# Designing a binder for the AexT chaperone: questions and answers

The target is the AexT chaperone, from Vibrio.

Target sequence: MQPNKEFVSAIENLHLLLSINQPLKVDEVVSFLLDGQEINITEYPVGKLLMFANLPKEFSPTAEVFSQQNMFSQSATKPVLGKDEKTQSWVLWSRSDINHADAISLEEQLTSIIETLDQIWLKESTTFDGIQISDSDKYLIV

Starting binder sequence: MTILYFYGQRKLLRIEVDDETNDATVYRFHRLGGVEAFHYVGNFTNVSKEAVRREFTEVRGFTEYDSEEEAIAAFDAA

Every structure and every change in binding described here was computed, not measured, so whether any of these designs really binds is unknown.

## K11A, F44L and R60Y

Problem: Take the starting design, which is the best design so far, and make three edits: K11A in strand 2, F44L in strand 4 and R60Y in helix 1. Rate the trio as positive, negative or null for affinity.

Solution: Negative, most likely, and by a wide margin. The model no longer settles on a believable complex, so the new side chains have no contacts we can trust. In the starting design, the binder's Lys11 packs against the target's Trp121, Phe44 covers Leu122, Thr126, Phe128 and Ile133, and Arg60 hydrogen-bonds to the backbone of Ser125. Alanine and leucine are both smaller than what they replace, which probably thins the packing, but the three edits can't be separated. The starting design stays in place.

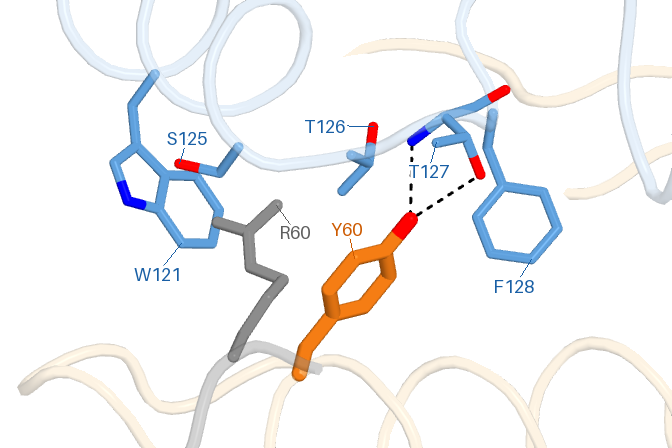
Close-up of R60Y, with the old side chain in gray, the new one in orange and the target's Trp121, Ser125, Thr126, Thr127 and Phe128 in blue. These views use one predicted model apiece and draw its polar contacts as dashes; the description keeps to bonds found in a majority of the models.

## K11I, L32M and F44T

Problem: We return to the starting design and try K11I in strand 2, L32M in strand 3 and F44T in strand 4. Does this combination cost us anything in binding to the target?

Solution: Yes, a large loss of binding is predicted, and again no dependable pose comes back. Before the edits, Lys11 packs on the target's Trp121, Leu32 on Ile114, and Phe44 on its cluster around Leu122 and Phe128. Threonine is small and partly polar, so it probably fills that greasy cluster poorly. That is only an inference, since three edits arrive together. The best design so far is unchanged.

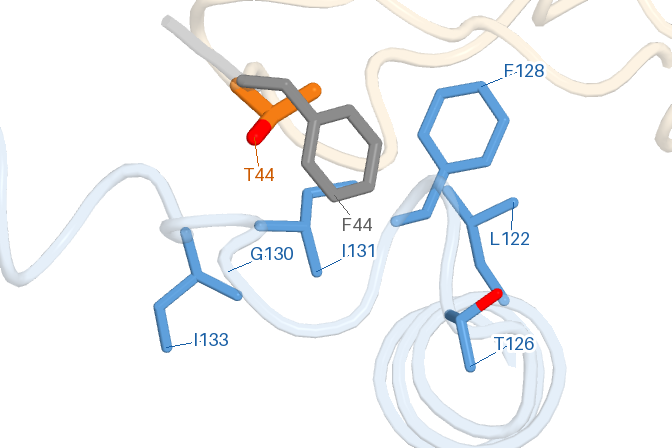
Close-up of F44T beside the target's Leu122, Thr126, Phe128, Gly130, Ile131 and Ile133.

## V26Y, G33I and N46W

Problem: Now three larger side chains go into the starting design: V26Y in strand 3, G33I in the loop after it, and N46W in the loop after strand 4. Does the set render the binder less effective at binding the target?

Solution: Yes, much less effective, by prediction. The binder's Val26 packs on the target's Leu122, while Gly33 only grazes Leu17 and Leu18, and Asn46 grazes Ile131. Sites this close to the target may have little room for added bulk. With no reliable pose for the variant, we can't say which edit does the damage, and the starting design carries on.

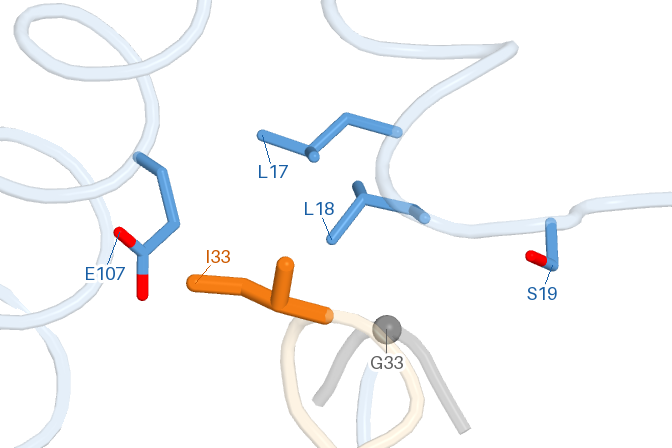
Close-up of G33I near the target's Leu17, Leu18, Ser19 and Glu107.

## G42I and F56Y

Problem: Two edits this time, again on the starting design: G42I in strand 4 and F56Y in helix 1. Would the pair be considered an affinity-maturing change?

Solution: No, it is predicted to erode affinity heavily. Neither residue does much in the starting design: Gly42 lightly meets the target's Leu122, and Phe56 lightly meets Trp121, Leu122 and Phe128. Even so, the modelled complex becomes unreliable. Tyrosine adds a polar hydroxyl to a ring with mostly hydrophobic neighbors, and isoleucine adds bulk where there was none; either could contribute. Neither is kept.

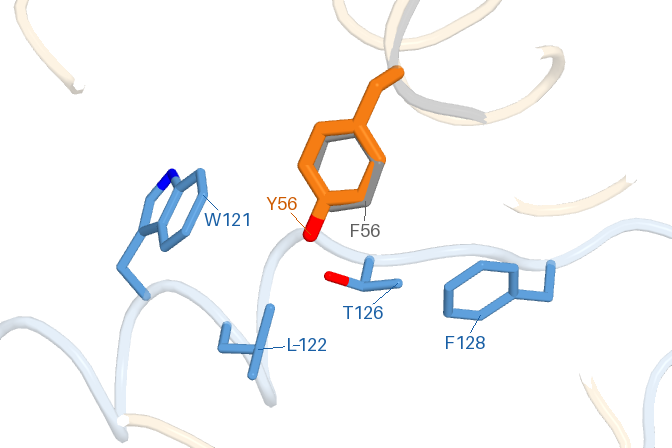
Close-up of F56Y, with the variant laid onto the earlier design's pose, near the target's Trp121, Leu122, Thr126 and Phe128.

## H30V, F62N and F75R

Problem: Still on the starting design, we make H30V in strand 3, F62N in a loop and F75R in helix 2. Is it correct to say that this variant outperforms the best design so far in binding the target?

Solution: Incorrect; it is predicted to underperform badly. The original His30 hydrogen-bonds to the target's Asp118, Phe62 packs on Trp121, and Phe75 packs on Asp35. A valine side chain can't form a hydrogen bond, so the link to Asp118 is probably given up. The new pose is too uncertain to confirm this or to divide the blame, and the starting design remains the reference.

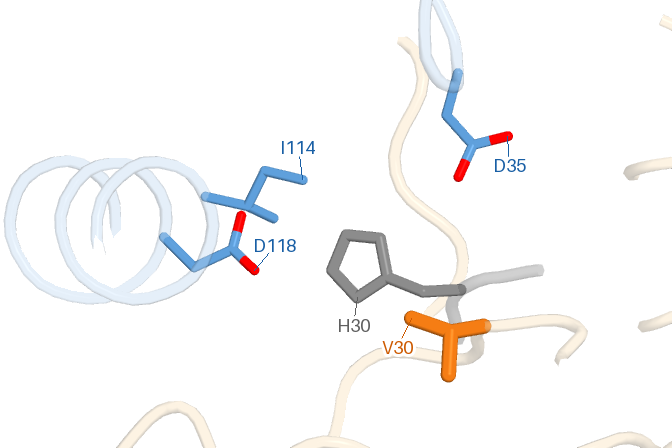
Close-up of H30V, with the variant laid onto the earlier design's pose, near the target's Asp35, Ile114 and Asp118.

## T21W, G33E and A51M

Problem: Consider three positions at the margins of the starting interface: T21W in a loop, G33E in another loop and A51M in helix 1. Does this set leave the binding affinity of the binder intact?

Solution: No, affinity is predicted to drop sharply. That may surprise us, because the original residues do so little: Thr21 has no lasting contact, Gly33 brushes the target's Leu17 and Leu18, and Ala51 brushes Phe128. One possible reason is that a charged glutamate suits the two leucines poorly. No trustworthy pose is available to test the idea, and the edits are dropped.

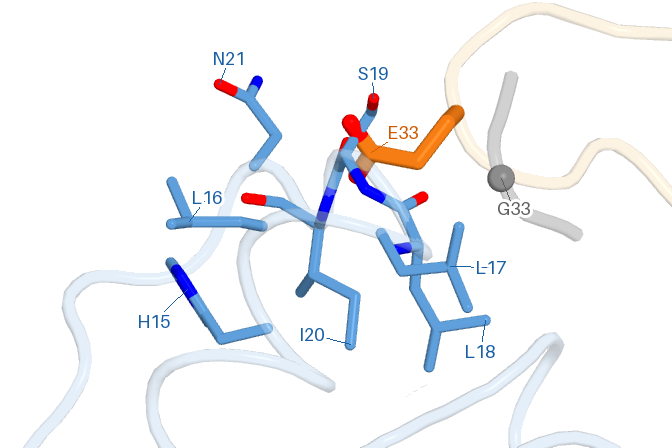
Close-up of G33E, with the variant laid onto the earlier design's pose, near the target's His15, Leu16, Leu17, Leu18, Ser19, Ile20 and Asn21.

## Q9M, V26I and V41Y

Problem: The starting design now receives Q9M in a loop, V26I in strand 3 and V41Y in strand 4. Rate the combination as positive, negative or null for affinity.

Solution: Negative, most likely, and strongly so. In the starting design Gln9 hydrogen-bonds to the target's Trp121, Val26 packs on Leu122, and Val41 packs on both Asp118 and Leu122. Methionine lacks glutamine's amide, so the bond to Trp121 is probably lost, though the prediction offers no firm pose in which to check. The best design so far still stands.

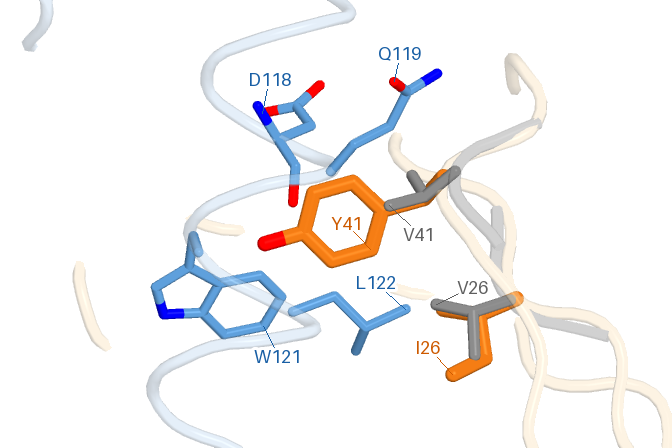
Close-up of V41Y and V26I, with the variant laid onto the earlier design's pose, near the target's Asp118, Gln119, Trp121 and Leu122.

## H30R and V41L

Problem: Two edits go into neighboring strands of the starting design: H30R in strand 3 and V41L in strand 4. Does the pair cost us anything in binding to the target?

Solution: No cost; predicted binding holds at about the same level. This time there is a pose to read, though it shifts. Arg30 forms a salt bridge with the target's Asp118 and packs on Ile114, and Leu41 keeps Asp118 and Leu122 while adding Gln119. Against that, Arg60 loses its hydrogen bond to Ser125, Phe75 leaves Asp35, and Leu32 swaps Ile114 for Leu18. Gains and losses may simply cancel. With no improvement, the starting design is kept.

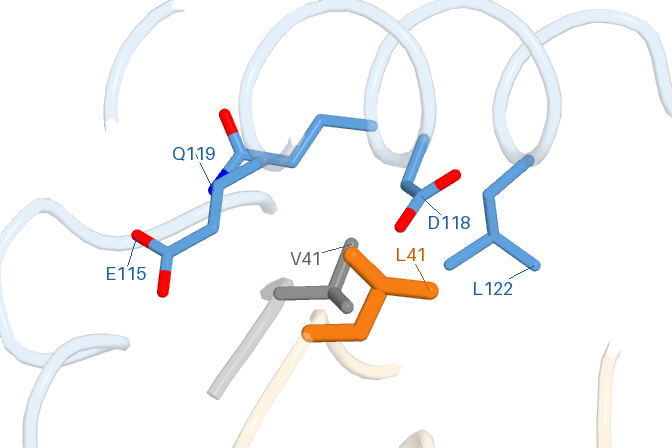
Close-up of V41L near the target's Glu115, Asp118, Gln119 and Leu122.

## Q9V, V41Y and F75H

Problem: V41Y returns in new company, with Q9V in a loop and F75H in helix 2, all on the starting design. Does this set render the binder less effective at binding the target?

Solution: Yes, far less effective, according to the prediction, with no pose worth trusting. Gln9's hydrogen bond to the target's Trp121, Val41's packing on Asp118 and Leu122, and Phe75's packing on Asp35 are all put at risk. Tyrosine is much larger than valine and may not fit at position 41. V41Y has now failed in two combinations, but Gln9 was altered in both, so the fault is not pinned down. Nothing is carried forward.

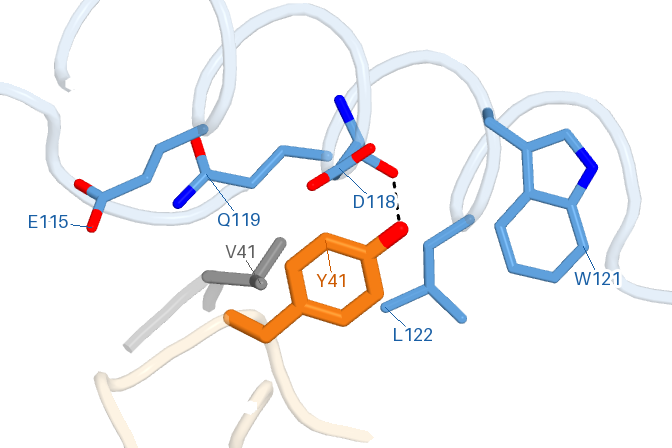
Close-up of V41Y near the target's Glu115, Asp118, Gln119, Trp121 and Leu122.

## F44D, E55V and F56Y

Problem: The starting design takes F44D in strand 4, with E55V and F56Y side by side in helix 1. Would this be considered an affinity-maturing change?

Solution: No, it is predicted to erode affinity severely. Phe44 packs on the target's Leu122, Thr126, Phe128 and Ile133; Glu55 packs on Thr126, Thr127 and Phe128; Phe56 adds light contact nearby. Putting a negative charge among such hydrophobic neighbors is probably unfavorable. The other two edits may contribute too, and the uncertain pose can't tell us. The starting design remains in use.

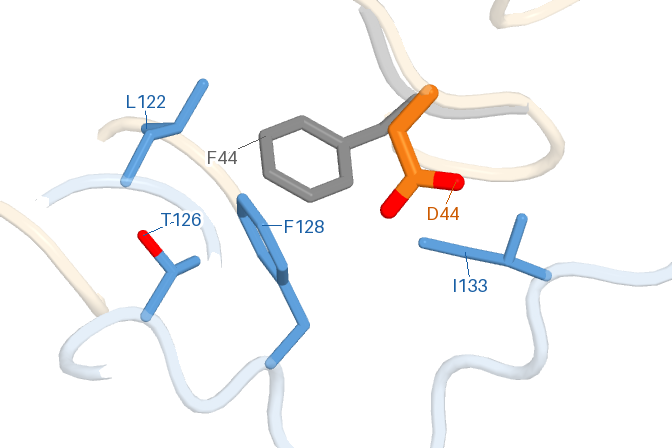
Close-up of F44D, with the variant laid onto the earlier design's pose, near the target's Leu122, Thr126, Phe128 and Ile133.

## H30R and H39R

Problem: H30R in strand 3 comes back, now paired with H39R in strand 4 on the starting design. Is it correct to say that this variant outperforms the best design so far in binding the target?

Solution: Correct; it is predicted to outperform it. His30 had a hydrogen bond to the target's Asp118, whereas Arg30 forms salt bridges with both Asp35 and Asp118 and packs on Ile114. Arg39 touches Thr111 and Glu115 only lightly, and Phe75 loses its packing on Asp35. Positive arginines probably suit this acidic patch, though the gain belongs to the pair. Both edits are carried forward in a new best design so far.

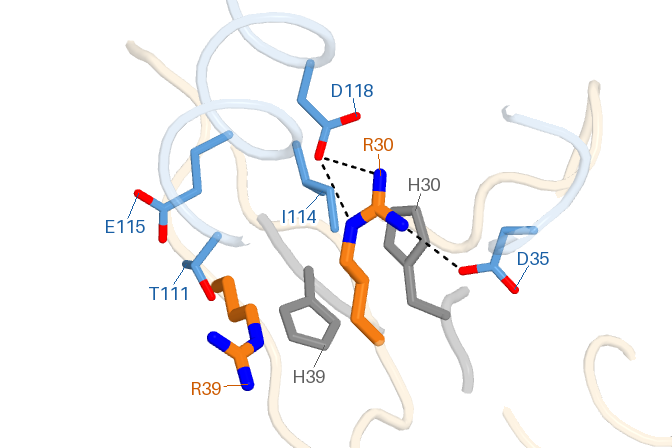
Close-up of H30R and H39R near the target's Asp35, Thr111, Ile114, Glu115 and Asp118.

## K11L and N22R

Problem: Building on the design with Arg30 and Arg39, we add K11L in strand 2 and N22R in strand 3. Does the pair leave the binding affinity of the binder intact?

Solution: No, affinity is predicted to drop by a large amount. Yet Leu11 still packs on the target's Trp121, just as Lys11 did, and position 22 has no steady contact before or after. The contacts don't explain this result. Both edits are discarded.

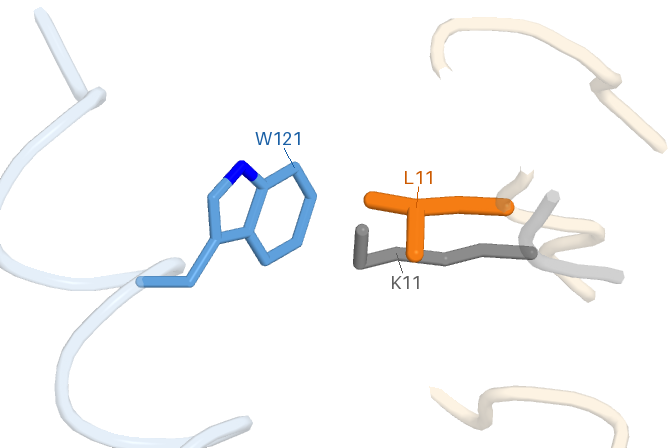
Close-up of K11L beside the target's Trp121.

## K11Y, N22H and F44W

Problem: On the same double-arginine design we try K11Y in strand 2, N22H in strand 3 and F44W in strand 4. Rate the set as positive, negative or null for affinity.

Solution: Negative, most likely. Tyr11 keeps the packing on the target's Trp121, Trp44 keeps Leu122, Thr126 and Phe128, and the binder's Val52 even gains packing on Phe128. Position 22 stays out of contact. Once more the contacts leave the loss unexplained, and they warn us that a preserved contact list doesn't guarantee preserved binding. The best design so far is unchanged.

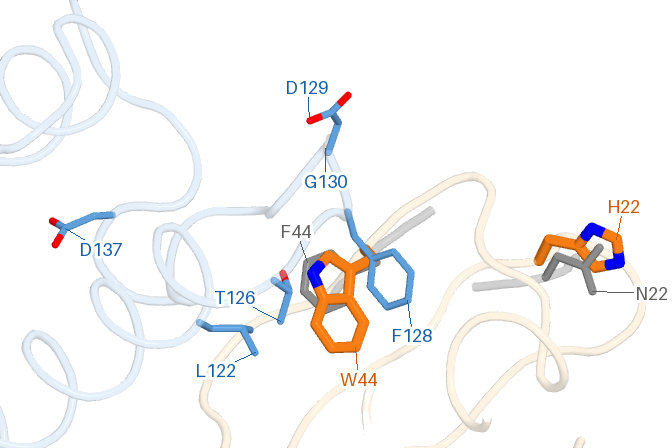
Close-up of F44W and N22H near the target's Leu122, Thr126, Phe128, Asp129, Gly130 and Asp137.

## V59K, R60L and S67T

Problem: Next come V59K and R60L, adjacent in helix 1, and S67T in a loop, again on the double-arginine design. Does this combination cost us anything in binding to the target?

Solution: No, it is predicted to gain binding. Arg60 gives up hydrogen bonds to the target's Ser125 and Thr126, but Leu60 still packs on Ser125. Lys59 now lightly meets Ser125, Thr126 and Thr127, where valine met nothing. Elsewhere Arg14 packs on Ile141, Glu55 packs on Thr126, and Thr45 pairs backbone to backbone with Asp129. These new contacts may outweigh the lost bonds; position 67 touches nothing either way. All three edits are carried forward.

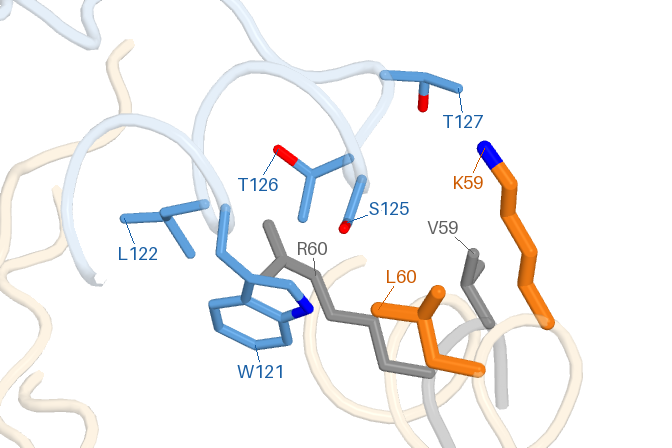
Close-up of R60L and V59K near the target's Trp121, Leu122, Ser125, Thr126 and Thr127.

## R10S, F29L and F75R

Problem: To this newest design we add R10S in a loop, F29L in strand 3 and F75R in helix 2. Does the trio render the binder less effective at binding the target?

Solution: No, more effective, by prediction. Arg10 and Phe75 had only faint contact with the target's Asp35, and Ser10 and Arg75 have none. Leu29 now touches Asp35 lightly. Meanwhile Arg30's side chain hydrogen-bonds to the backbone of Asp35, Arg31 reaches Asp35 through its own backbone, and Phe56 packs on Leu122, while Leu32 leaves Leu18. Better contacts from unedited residues may account for the gain. All three edits stay.

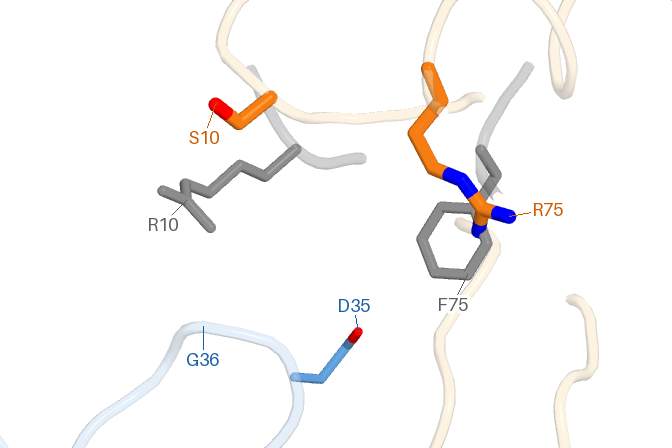
Close-up of R10S and F75R near the target's Asp35 and Gly36.

## R39V, T45R and F56S

Problem: The design just adopted takes R39V and T45R in strand 4 and F56S in helix 1. Would this be considered an affinity-maturing change?

Solution: No, it is predicted to erode affinity. Arg39 had come to form a salt bridge with the target's Glu115; Val39 merely packs there, since it carries no charge. Position 45 trades its backbone pairing with Asp129 for loose contact, and Ser56 loses Phe56's packing on Leu122 and Thr126. Backbone pairing between Asn43 and Ile131 also disappears. The loss belongs to the three edits jointly, and none is kept.

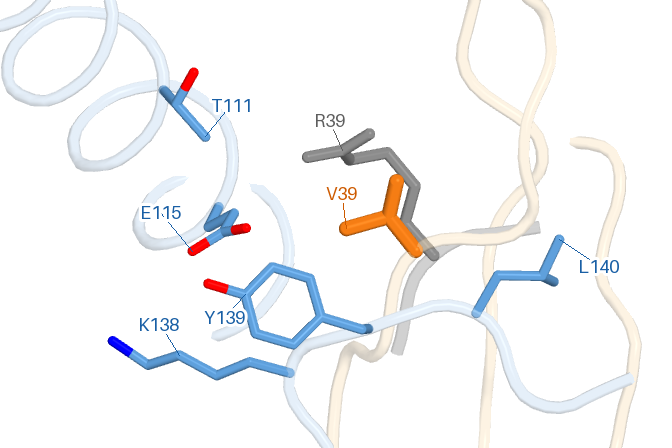
Close-up of R39V near the target's Thr111, Glu115, Lys138, Tyr139 and Leu140.

## The overall best design

The best design overall carries H30R, H39R, V59K, R60L, S67T, R10S, F29L and F75R, and it is predicted to bind far better than the start.

Final binder sequence: MTILYFYGQSKLLRIEVDDETNDATVYRLRRLGGVEAFRYVGNFTNVSKEAVRREFTEKLGFTEYDTEEEAIAARDAA

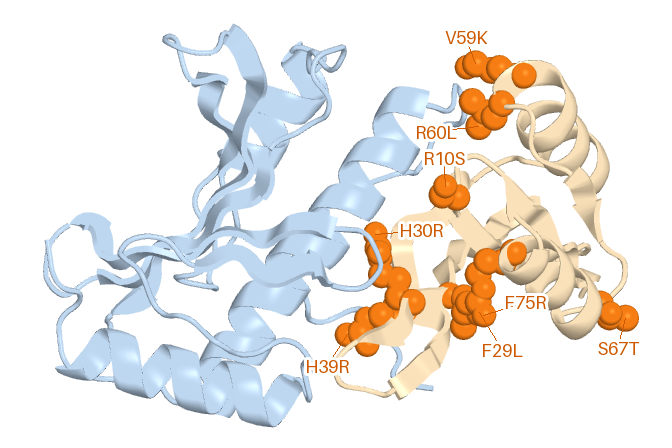
The whole final complex, with the target in pale blue, the binder in pale orange and the side chains that differ from the start as orange spheres.

## What this target wants from a binder

The predictions favor positive charge facing the target's acidic patch. Arginine at binder positions 30 and 39 meets Asp35, Asp118 and Glu115 in the final model, and Arg28, never edited, also bridges to Asp118. Valine is a poor prospect at either edited position, though it was tried only alongside other edits.

They also favor an aromatic, hydrophobic patch against Leu122, Thr126 and Phe128. Phe44 is its center: leucine, threonine, aspartate and tryptophan all appeared in losing sets. Phe56 looks worth keeping over tyrosine or serine, and Val26 over tyrosine or isoleucine. At position 41, valine or leucine seems tolerable, while tyrosine is suspect.

Around Trp121, keep Gln9, Lys11 and Phe62. Every replacement tried there sat in a losing set, even when packing at position 11 survived. Near Ser125, leucine at 60 beside lysine at 59 is favored as a pair, while tyrosine at 60 has only a failed combination behind it.

Along strand 4, backbone pairing with Asp129 and Ile131 is worth protecting. Position 75 is more forgiving: arginine fails in one set and is accepted in another, after phenylalanine's contact has faded. Be wary of bulk or charge at Gly33. Since edits always came in groups, treat each of these lessons as a strong hint to be tested singly.